Side-Chain Replacements in a Nanobody Against a Streptomyces DUF732 Protein

Target, a DUF732 domain-containing protein from Streptomyces: MDIGAAEKATGIPPEPTVAKRAELLRALAAANPDIVKYENKAVDAARNQCSAVNGGAQRLDWLAAQRFTYKDVTTSEAQGKQINQALKGLGFCKV

Starting nanobody, numbered sequentially along the chain: QVQLVESGGGLVQPGRSLRLSCAASGYTFSSYDMAWYRQAPGKQRELVASILTNGNTNYADSVKGRFTISRDNGKNTVYLQMNSLKPEDTAVYYCNVWFILYWGQGTQVTVSS

Predicted structure:
């Protein structure tokens, strides 16, 4: 069965290389230093956020805030905006 | 290869409950958000509920308070508990790796007297 607007190819990028991972974590920390307290979770969250970025999600900044809020880490919508800008600027979501 | 298999649909009377399941394979289930969509004949497909990898959930206004999405990463399964079903909930329900092209074939839910 065909799947409407979500049929567009929206790739989640693979696990980043060591260099790409370090670059990502620095950018995430610039938005909210608490995020990198859980580095593997932060990398997974960034990869997942790419599905929303590539898929054209509404309220992208709010979604980033929800995705990067975990345990004792709280991420605001403004920090979510910074995260989305960083993902786009780094080309992290390109597949 | 990614496979999503929905089950649990059926014909039920208004006011009753159903629990849908979506068995996932072919990818690292715990690393991806999941969603349920539904599509009634002649209508646009709509998001019903979503659950992020961190457990945070979101619901369409029309189902909030009646439907609950959950996931079991140990069983690679996402669930939709549907309580207080109404005729307007009649649709084919699809699970999906959220914002990704991987969809199940769907399971029919019919709410009728």
């Amino acid at each position: 069965m065909d799947i409407g607007a979500a049929e567009k190819a929206t790739g989640i990028p693979p696990e980043p290389t060591v260099a790409k991972r370090a670059e990502l974590l620095r950018a995430l920390a610039a938005a909210n230093p608490d995020i990198v307290k859980y580095e593997n979770k932060a990398v997974d969250a960034a990869r997942n956020q790419c599905s929303a970025v590539n898929g054209g999600a509404q309220r992208l900044d709010w979604l980033a805030a929800q995705r990067f809020t975990y345990k004792d880490v709280t991420t605001s919508e403004a920090q979510g905006k910074q995260i989305n800008q960083a993902l786009k600027g780094l080309g992290f979501c390109k597949v | 290869q990614v496979q999503l298999v929905e089950s649990g649909g059926g014909l039920v009377q208004p006011g009753r409950s159903l629990r849908l399941s979506c068995a996932a394979s072919g990818y690292t289930f715990s690393s991806y958000d999941m969603a349920w969509y539904r599509q009634a004949p002649g209508k646009q497909r709509e998001l019903v509920a979503s659950i992020l990898t961190n457990g945070n959930t979101n619901y369409a206004d029309s189902v909030k308070g009646r439907f609950t999405i959950s996931r079991d990463n140990g069983k690679n399964t996402v669930y939709l508990q549907m309580n207080s079903l109404k005729p307007e909930d009649t649709a084919v329900y699809y699970c999906n790796v959220w914002f990704i092209l991987y969809w199940g074939q769907g399971t029919q839910v019919t709410v009728s007297s």

All structures and outcomes were computed predictions, not laboratory measurements.

In the first trial, the binder received p.Asn54Ser and p.Tyr102Gly. The predicted outcome for binding was a decline. Asn54, in CDR2, had hydrogen-bonded to the target backbone at Gln66, Arg67 and Thr69, while Tyr102, in CDR3, only grazed target Ile3. The variant could not be placed reliably, perhaps because serine was too short to reach that backbone.

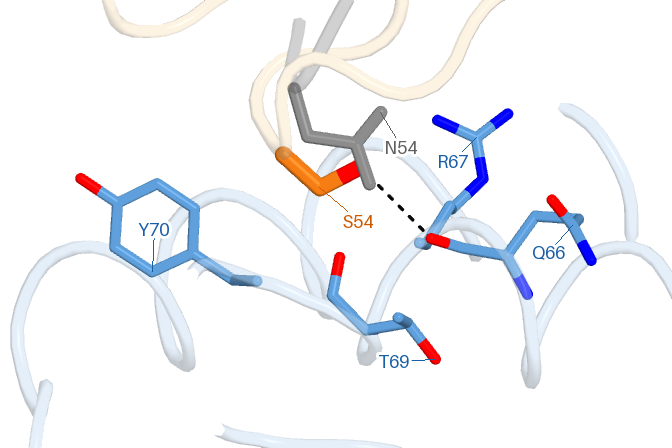
Position 54 in p.Asn54Ser beside target Gln66, Arg67 and Thr69, with the old side chain gray, the new one orange and target residues blue. Only one of the repeated predictions is pictured each time, with dashes for its possible hydrogen bonds; a bond that most other predictions lack is treated as absent in the text.

Incorporating p.Tyr32Phe and p.Leu101His was predicted to boost affinity. In CDR1, Tyr32 had rested on target Ile12; in a shifted pose, Phe32 also reached Thr10. Losing the hydroxyl may have suited this largely nonpolar patch. Leu101 had brushed target Ile3, Glu7 and Thr10, whereas His101 made no persistent contact. Both replacements entered the parent sequence, the design on which subsequent trials were built.

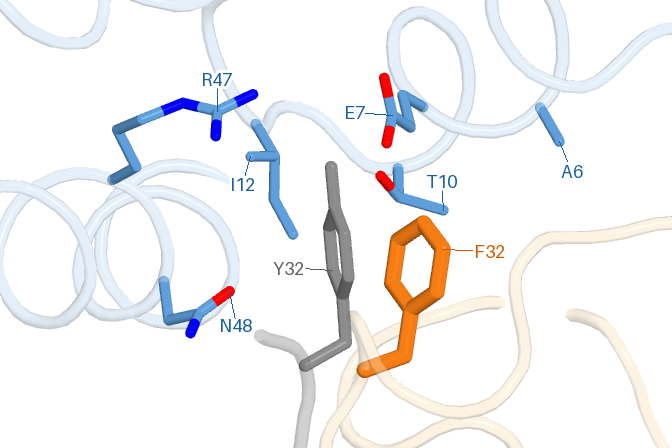
The p.Tyr32Phe replacement near target Thr10 and Ile12.

What p.Thr28Ala and p.Asn56Arg produced was weaker predicted binding. Thr28 had lain at the fringe of target Ile3 and Glu7, and Asn56 had hydrogen-bonded to the backbone of target Gln66 and Thr69. No dependable pose emerged, but a long, charged arginine may have fitted poorly against that backbone.

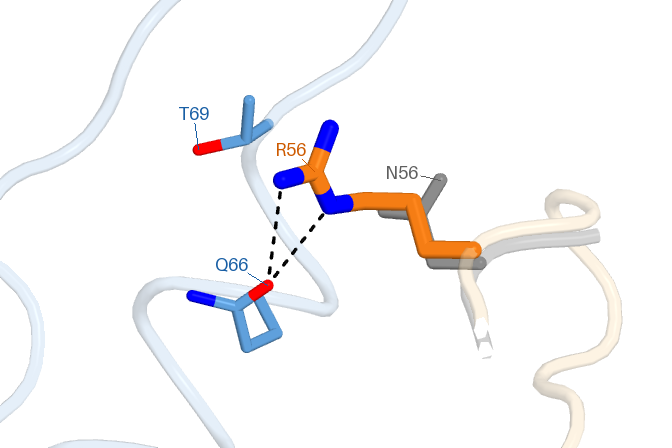
The p.Asn56Arg replacement near target Gln66 and Thr69.

The binder next received p.Phe32Met and p.Asn54Lys. The predicted outcome was a steep decline, with no convincing complex. Methionine removed the ring that lay on target Thr10 and Ile12. Lysine replaced an amide bonded to the backbone of target Arg67, possibly bringing two positive charges together.

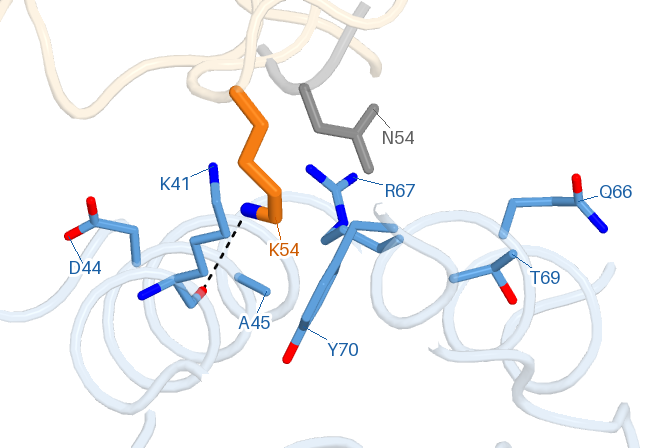
The p.Asn54Lys replacement near target Gln66, Arg67 and Thr69.

Incorporating p.Phe32Ile and p.Leu52Asp was predicted to reduce affinity greatly. Besides the ring at position 32, the binder lost a CDR2 leucine that had nestled against target Leu63, Gln66 and Arg67. The pose became uncertain. Although aspartate might pair with arginine, burying its charge beside a leucine was probably costly.

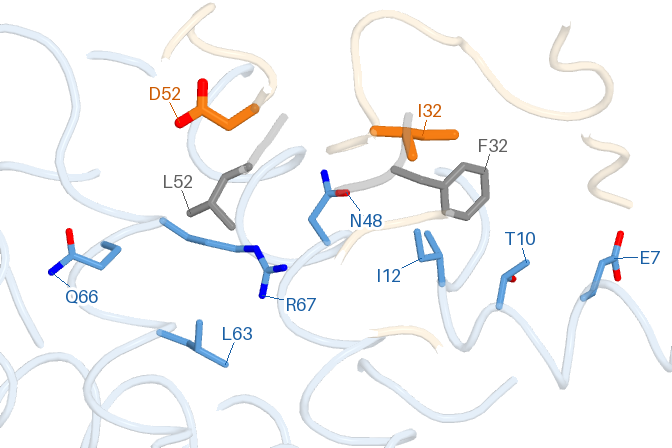
The p.Phe32Ile and p.Leu52Asp replacements with target Thr10, Ile12, Leu63, Gln66 and Arg67.

Pairing p.Leu52Asp with p.Trp98Tyr produced much weaker predicted binding and no reliable placement. Leu52 and the CDR3 residue Trp98 had both touched target Leu63, so a carboxylate and a smaller ring plausibly stripped away its nonpolar cover. The recurrence cast suspicion on Asp52 without isolating it.

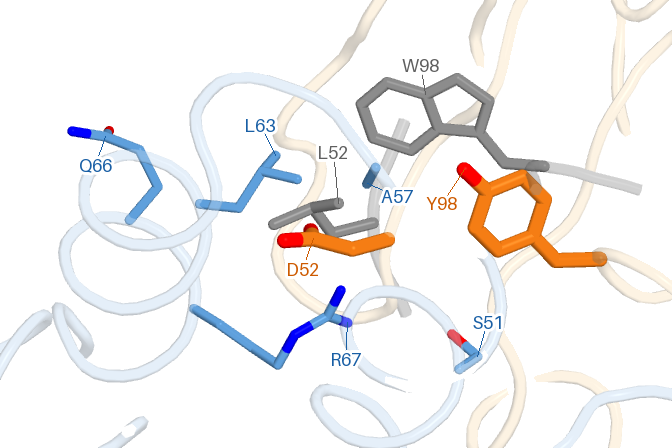
The p.Leu52Asp and p.Trp98Tyr replacements around target Leu63, Gln66 and Arg67.

Another trial introduced p.Gly26Gln and p.Phe32Val. The predicted outcome was a decline, and the binding geometry was unresolved. Gly26 had only skimmed target Met1. Valine may have been too small to span target Thr10 and Ile12, although losing glycine could also have constrained CDR1.

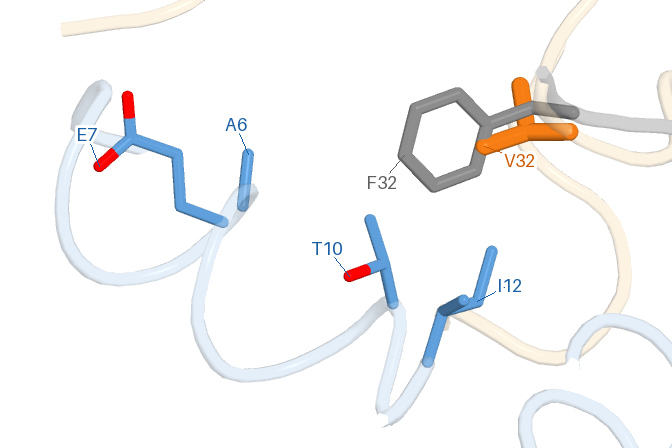
The p.Phe32Val replacement near target Thr10 and Ile12.

Incorporating p.Leu52Ala and p.Phe99Arg was expected to reduce affinity sharply. Phe99, in CDR3, had lain against target Ala52, Ala57 and Leu63, a hydrophobic surface offering little to a charged group. Alanine also removed most of the side chain facing target Leu63, Gln66 and Arg67. Either loss could explain why no trustworthy pose remained.

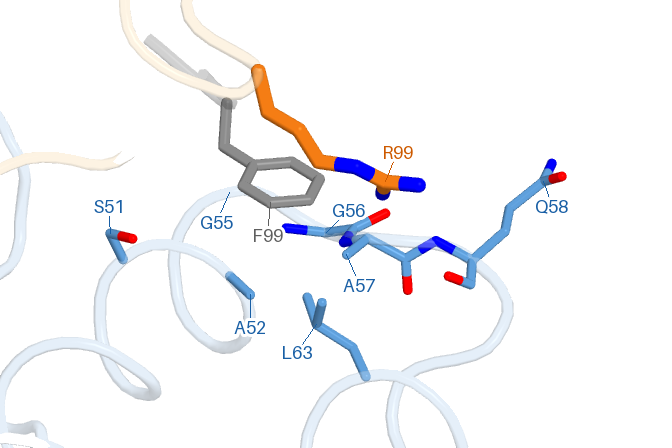
The p.Phe99Arg replacement, laid onto the parent's pose, near target Ala52, Ala57 and Leu63.

What p.Asn58Val and p.Phe99Ile produced was far weaker predicted binding, without a well-defined complex. Asn58 had leaned on target Trp62. Isoleucine kept position 99 hydrophobic, so the result hinted that the flat ring mattered against the target's alanines, unless Val58 was responsible.

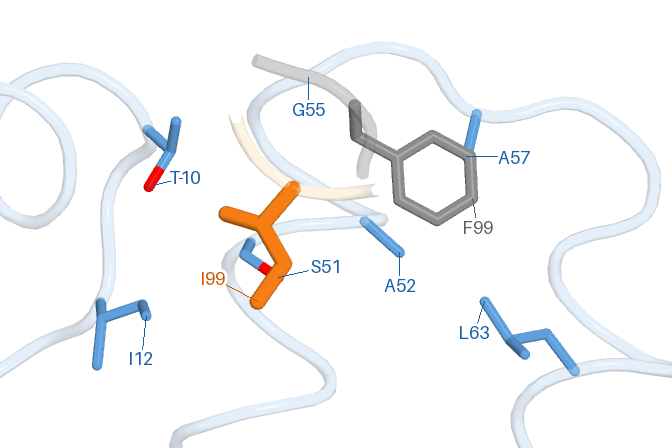
The p.Phe99Ile replacement near target Ala52, Ala57 and Leu63.

The parent sequence then received p.Asn56Trp and p.Tyr102Arg. The predicted outcome was a large decline, with the binder's position left in doubt. Tryptophan replaced the amide bonded to the backbone of target Gln66 and Thr69 and may have been too bulky. Arginine removed a ring that now rested on target Met1.

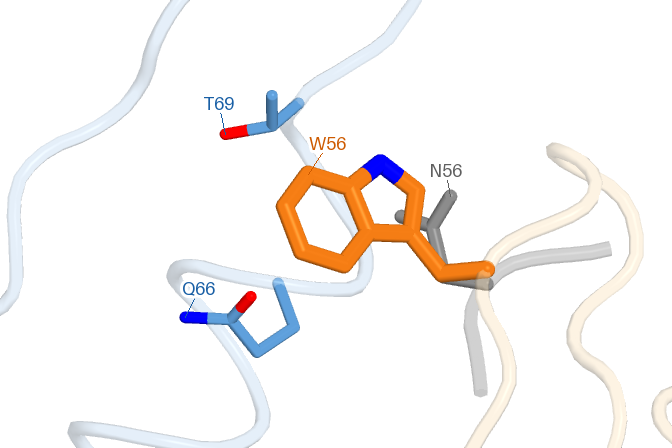
The p.Asn56Trp replacement beside target Gln66 and Thr69.

Incorporating p.Phe32Met and p.Leu52Tyr was predicted to lower affinity substantially, and no credible pose was found. The ring on target Thr10 and Ile12 was again absent, while tyrosine may have crowded the space that leucine occupied beside target Leu63, Gln66 and Arg67.

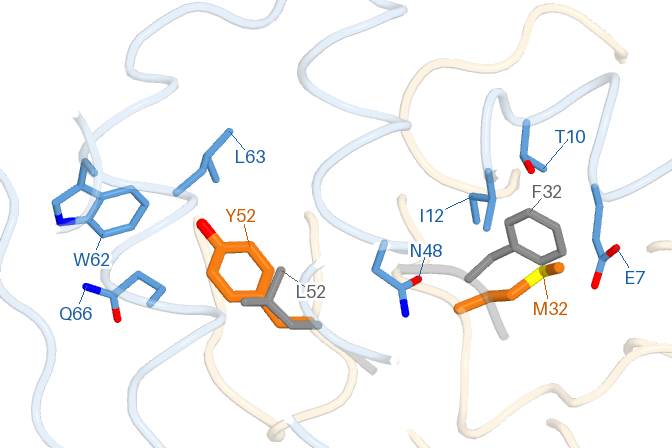
The p.Phe32Met and p.Leu52Tyr replacements with target Thr10, Ile12, Leu63 and Gln66.

What p.Ser31Arg and p.Ile100Thr produced was tighter predicted binding. Ser31 had made only glancing contact with target Ile12 and Asn48. Arg31 formed salt bridges with target Glu15 and Asp44 and a backbone hydrogen bond to Asn48, gains that apparently outweighed the nearby positive charge of target Arg47. Thr100, like isoleucine, lay against target Thr10. As the pose shifted, Phe99 traded target Leu63 for Ser51, and Phe32 left Thr10. Both replacements joined the parent sequence.

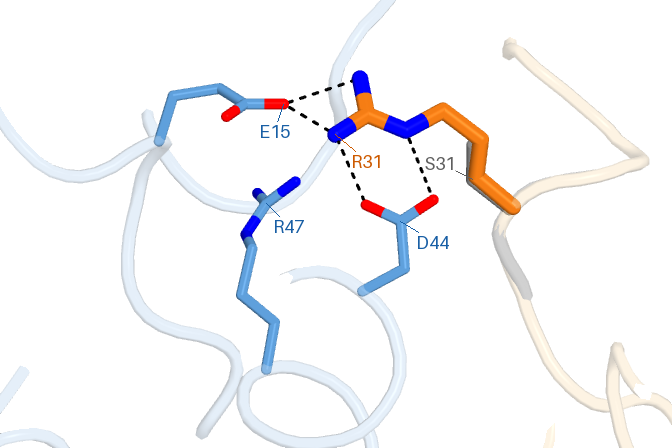
The p.Ser31Arg replacement with target Glu15, Asp44 and Arg47, the old binder laid onto the new pose.

The next replacements were p.Phe32Tyr and p.Leu52Lys. The predicted outcome was a severe decline, with no secure placement. The restored hydroxyl may have been unwelcome now that the ring sat against target Ile3 and Ile12. Lysine, substituting for a leucine on target Gln66 and Arg67, risked charge repulsion.

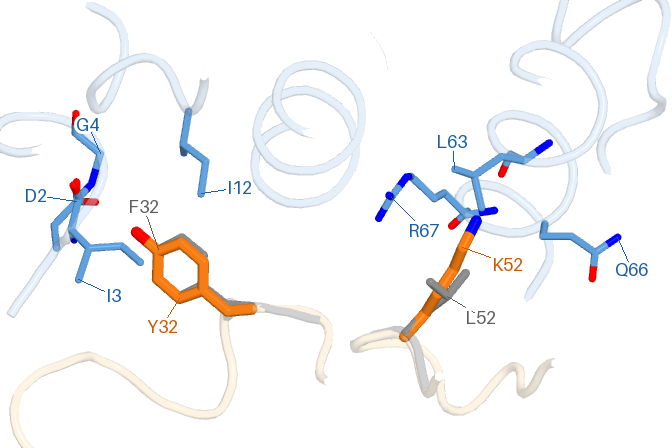
The p.Phe32Tyr and p.Leu52Lys replacements, laid onto the parent's pose, with target Ile3, Ile12, Gln66 and Arg67.

Incorporating p.Asn56Ile and p.Thr100Ser was predicted to boost affinity greatly. Ile56 exchanged hydrogen bonds to the backbone of target Gln66 and Thr69 for packing against the same residues, suggesting that a medium-sized hydrophobic group suited the site. Ser100 gave up threonine's packing on target Thr10, only brushing Thr10, Ile12 and Ser51. Elsewhere, the binder's Val2 and Val97 gained contact with target Ile3, and Asn58 hydrogen-bonded to target Gln66. Both replacements passed into the parent sequence.

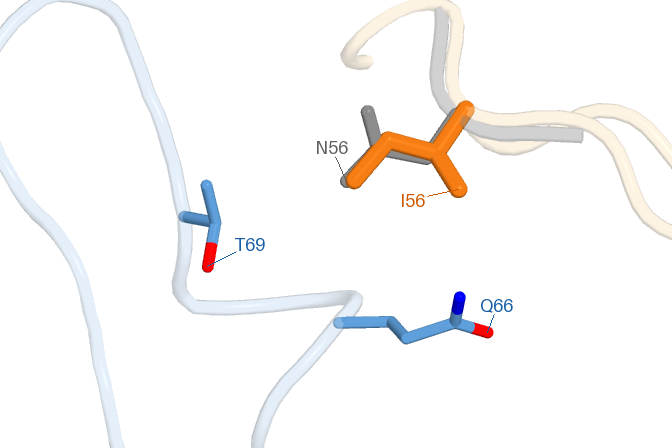
The p.Asn56Ile replacement beside target Gln66 and Thr69.

What p.Ser100Gly and p.His101Val produced was much weaker predicted binding. His101 had by now settled against target Ala9 and Thr10, hydrogen-bonding to the Ala9 backbone. Valine retained only the packing on Ala9, and Gly100 made no lasting contact. Val97 also lost target Ile3, and Phe99 its backbone bond to target Ser51, perhaps because glycine loosened CDR3.

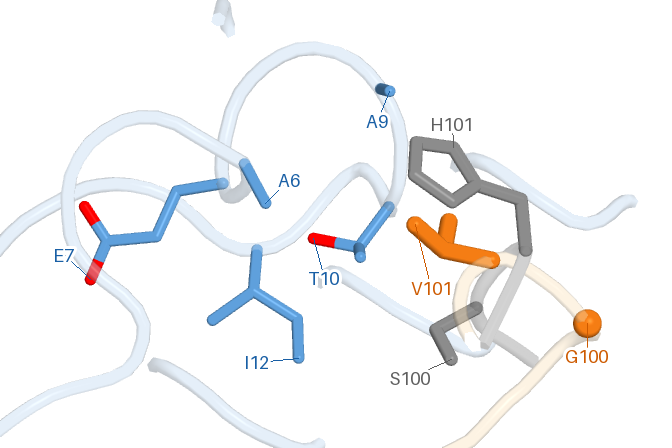
The p.Ser100Gly and p.His101Val replacements near target Ala9, Thr10 and Ile12.

The binder also underwent p.Ile56Val with p.Ser100Asn. The predicted outcome was a marked decline. Valine, one carbon shorter, kept target Gln66 but missed Thr69, and Asn100 merely grazed target Gly55. The pose moved, creating some contacts but separating the binder's Val2 and Tyr27 from target Ile3, and Thr28 from target Met1. Either replacement might have caused the movement.

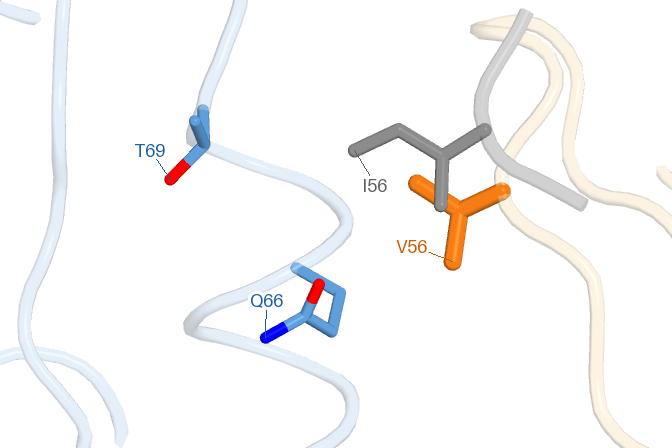
The p.Ile56Val replacement beside target Gln66 and Thr69.

Incorporating p.Thr28Trp and p.Phe32Tyr was predicted to reduce affinity considerably. Thr28 had shared a backbone-to-backbone hydrogen bond with target Met1, whereas Trp28 had no stable partner. Phe32 had touched target Ile3, Ile12 and Arg47, but tyrosine kept only Ile12. Val2 and Val97 also lost target Ile3, suggesting that the added bulk or hydroxyl displaced the target's N-terminal segment.

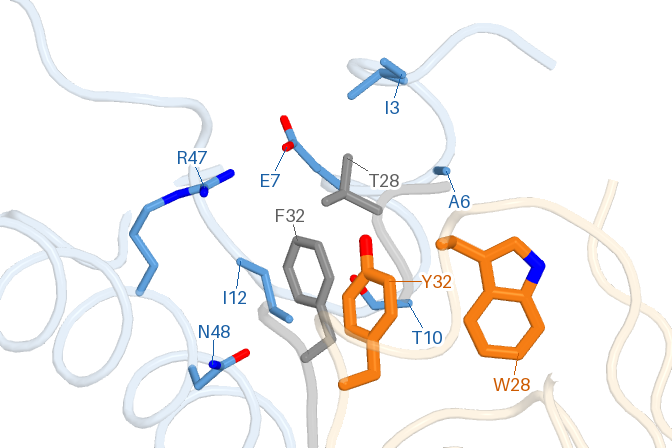
The p.Thr28Trp and p.Phe32Tyr replacements near target Ile3, Ile12 and Arg47.

The best design overall carried p.Ser31Arg, p.Tyr32Phe, p.Asn56Ile, p.Ile100Ser and p.Leu101His. It had a confidently modelled interface and was predicted to bind far better than the starting nanobody.

Final sequence: QVQLVESGGGLVQPGRSLRLSCAASGYTFSRFDMAWYRQAPGKQRELVASILTNGITNYADSVKGRFTISRDNGKNTVYLQMNSLKPEDTAVYYCNVWFSHYWGQGTQVTVSS

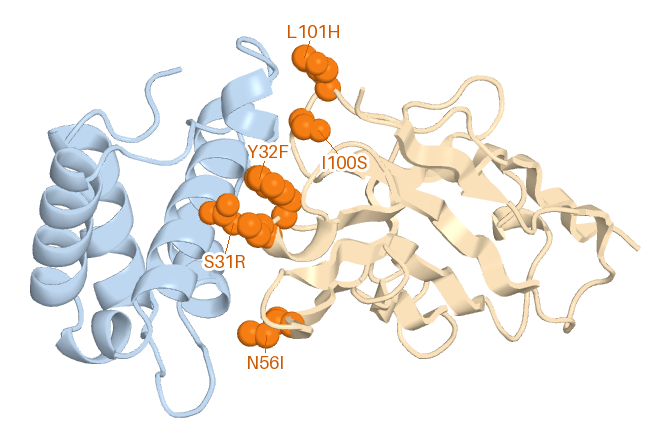
The final complex, with the target pale blue, the binder pale orange and side chains differing from the start shown as orange spheres.

Because replacements always came in pairs, individual preferences remained inferences. In CDR1, the predictions favored arginine at position 31 to reach target Glu15 and Asp44, and phenylalanine at 32 against target Ile3 and Ile12. Asp33, never varied, formed a salt bridge with target Arg67. In CDR2, they favored leucine at 52 and isoleucine at 56 along the target's Gln66 to Thr69 stretch, with the Asn54 amide bonding to its backbone. In CDR3, they favored aromatic rings at 98, on target Leu63, and 99, on target Ala52 and Ala57. A small serine suited position 100, histidine at 101 bonded to the target's Ala9 backbone, and Tyr102 met target Ile3, Glu7 and Thr10.

The predictions argued against charged residues at binder positions 52, 54, 56 and 99, large rings at 52 and 56, loss of the ring at 32 or 99, and changes that loosened the hydrophobic cluster around target Ile3.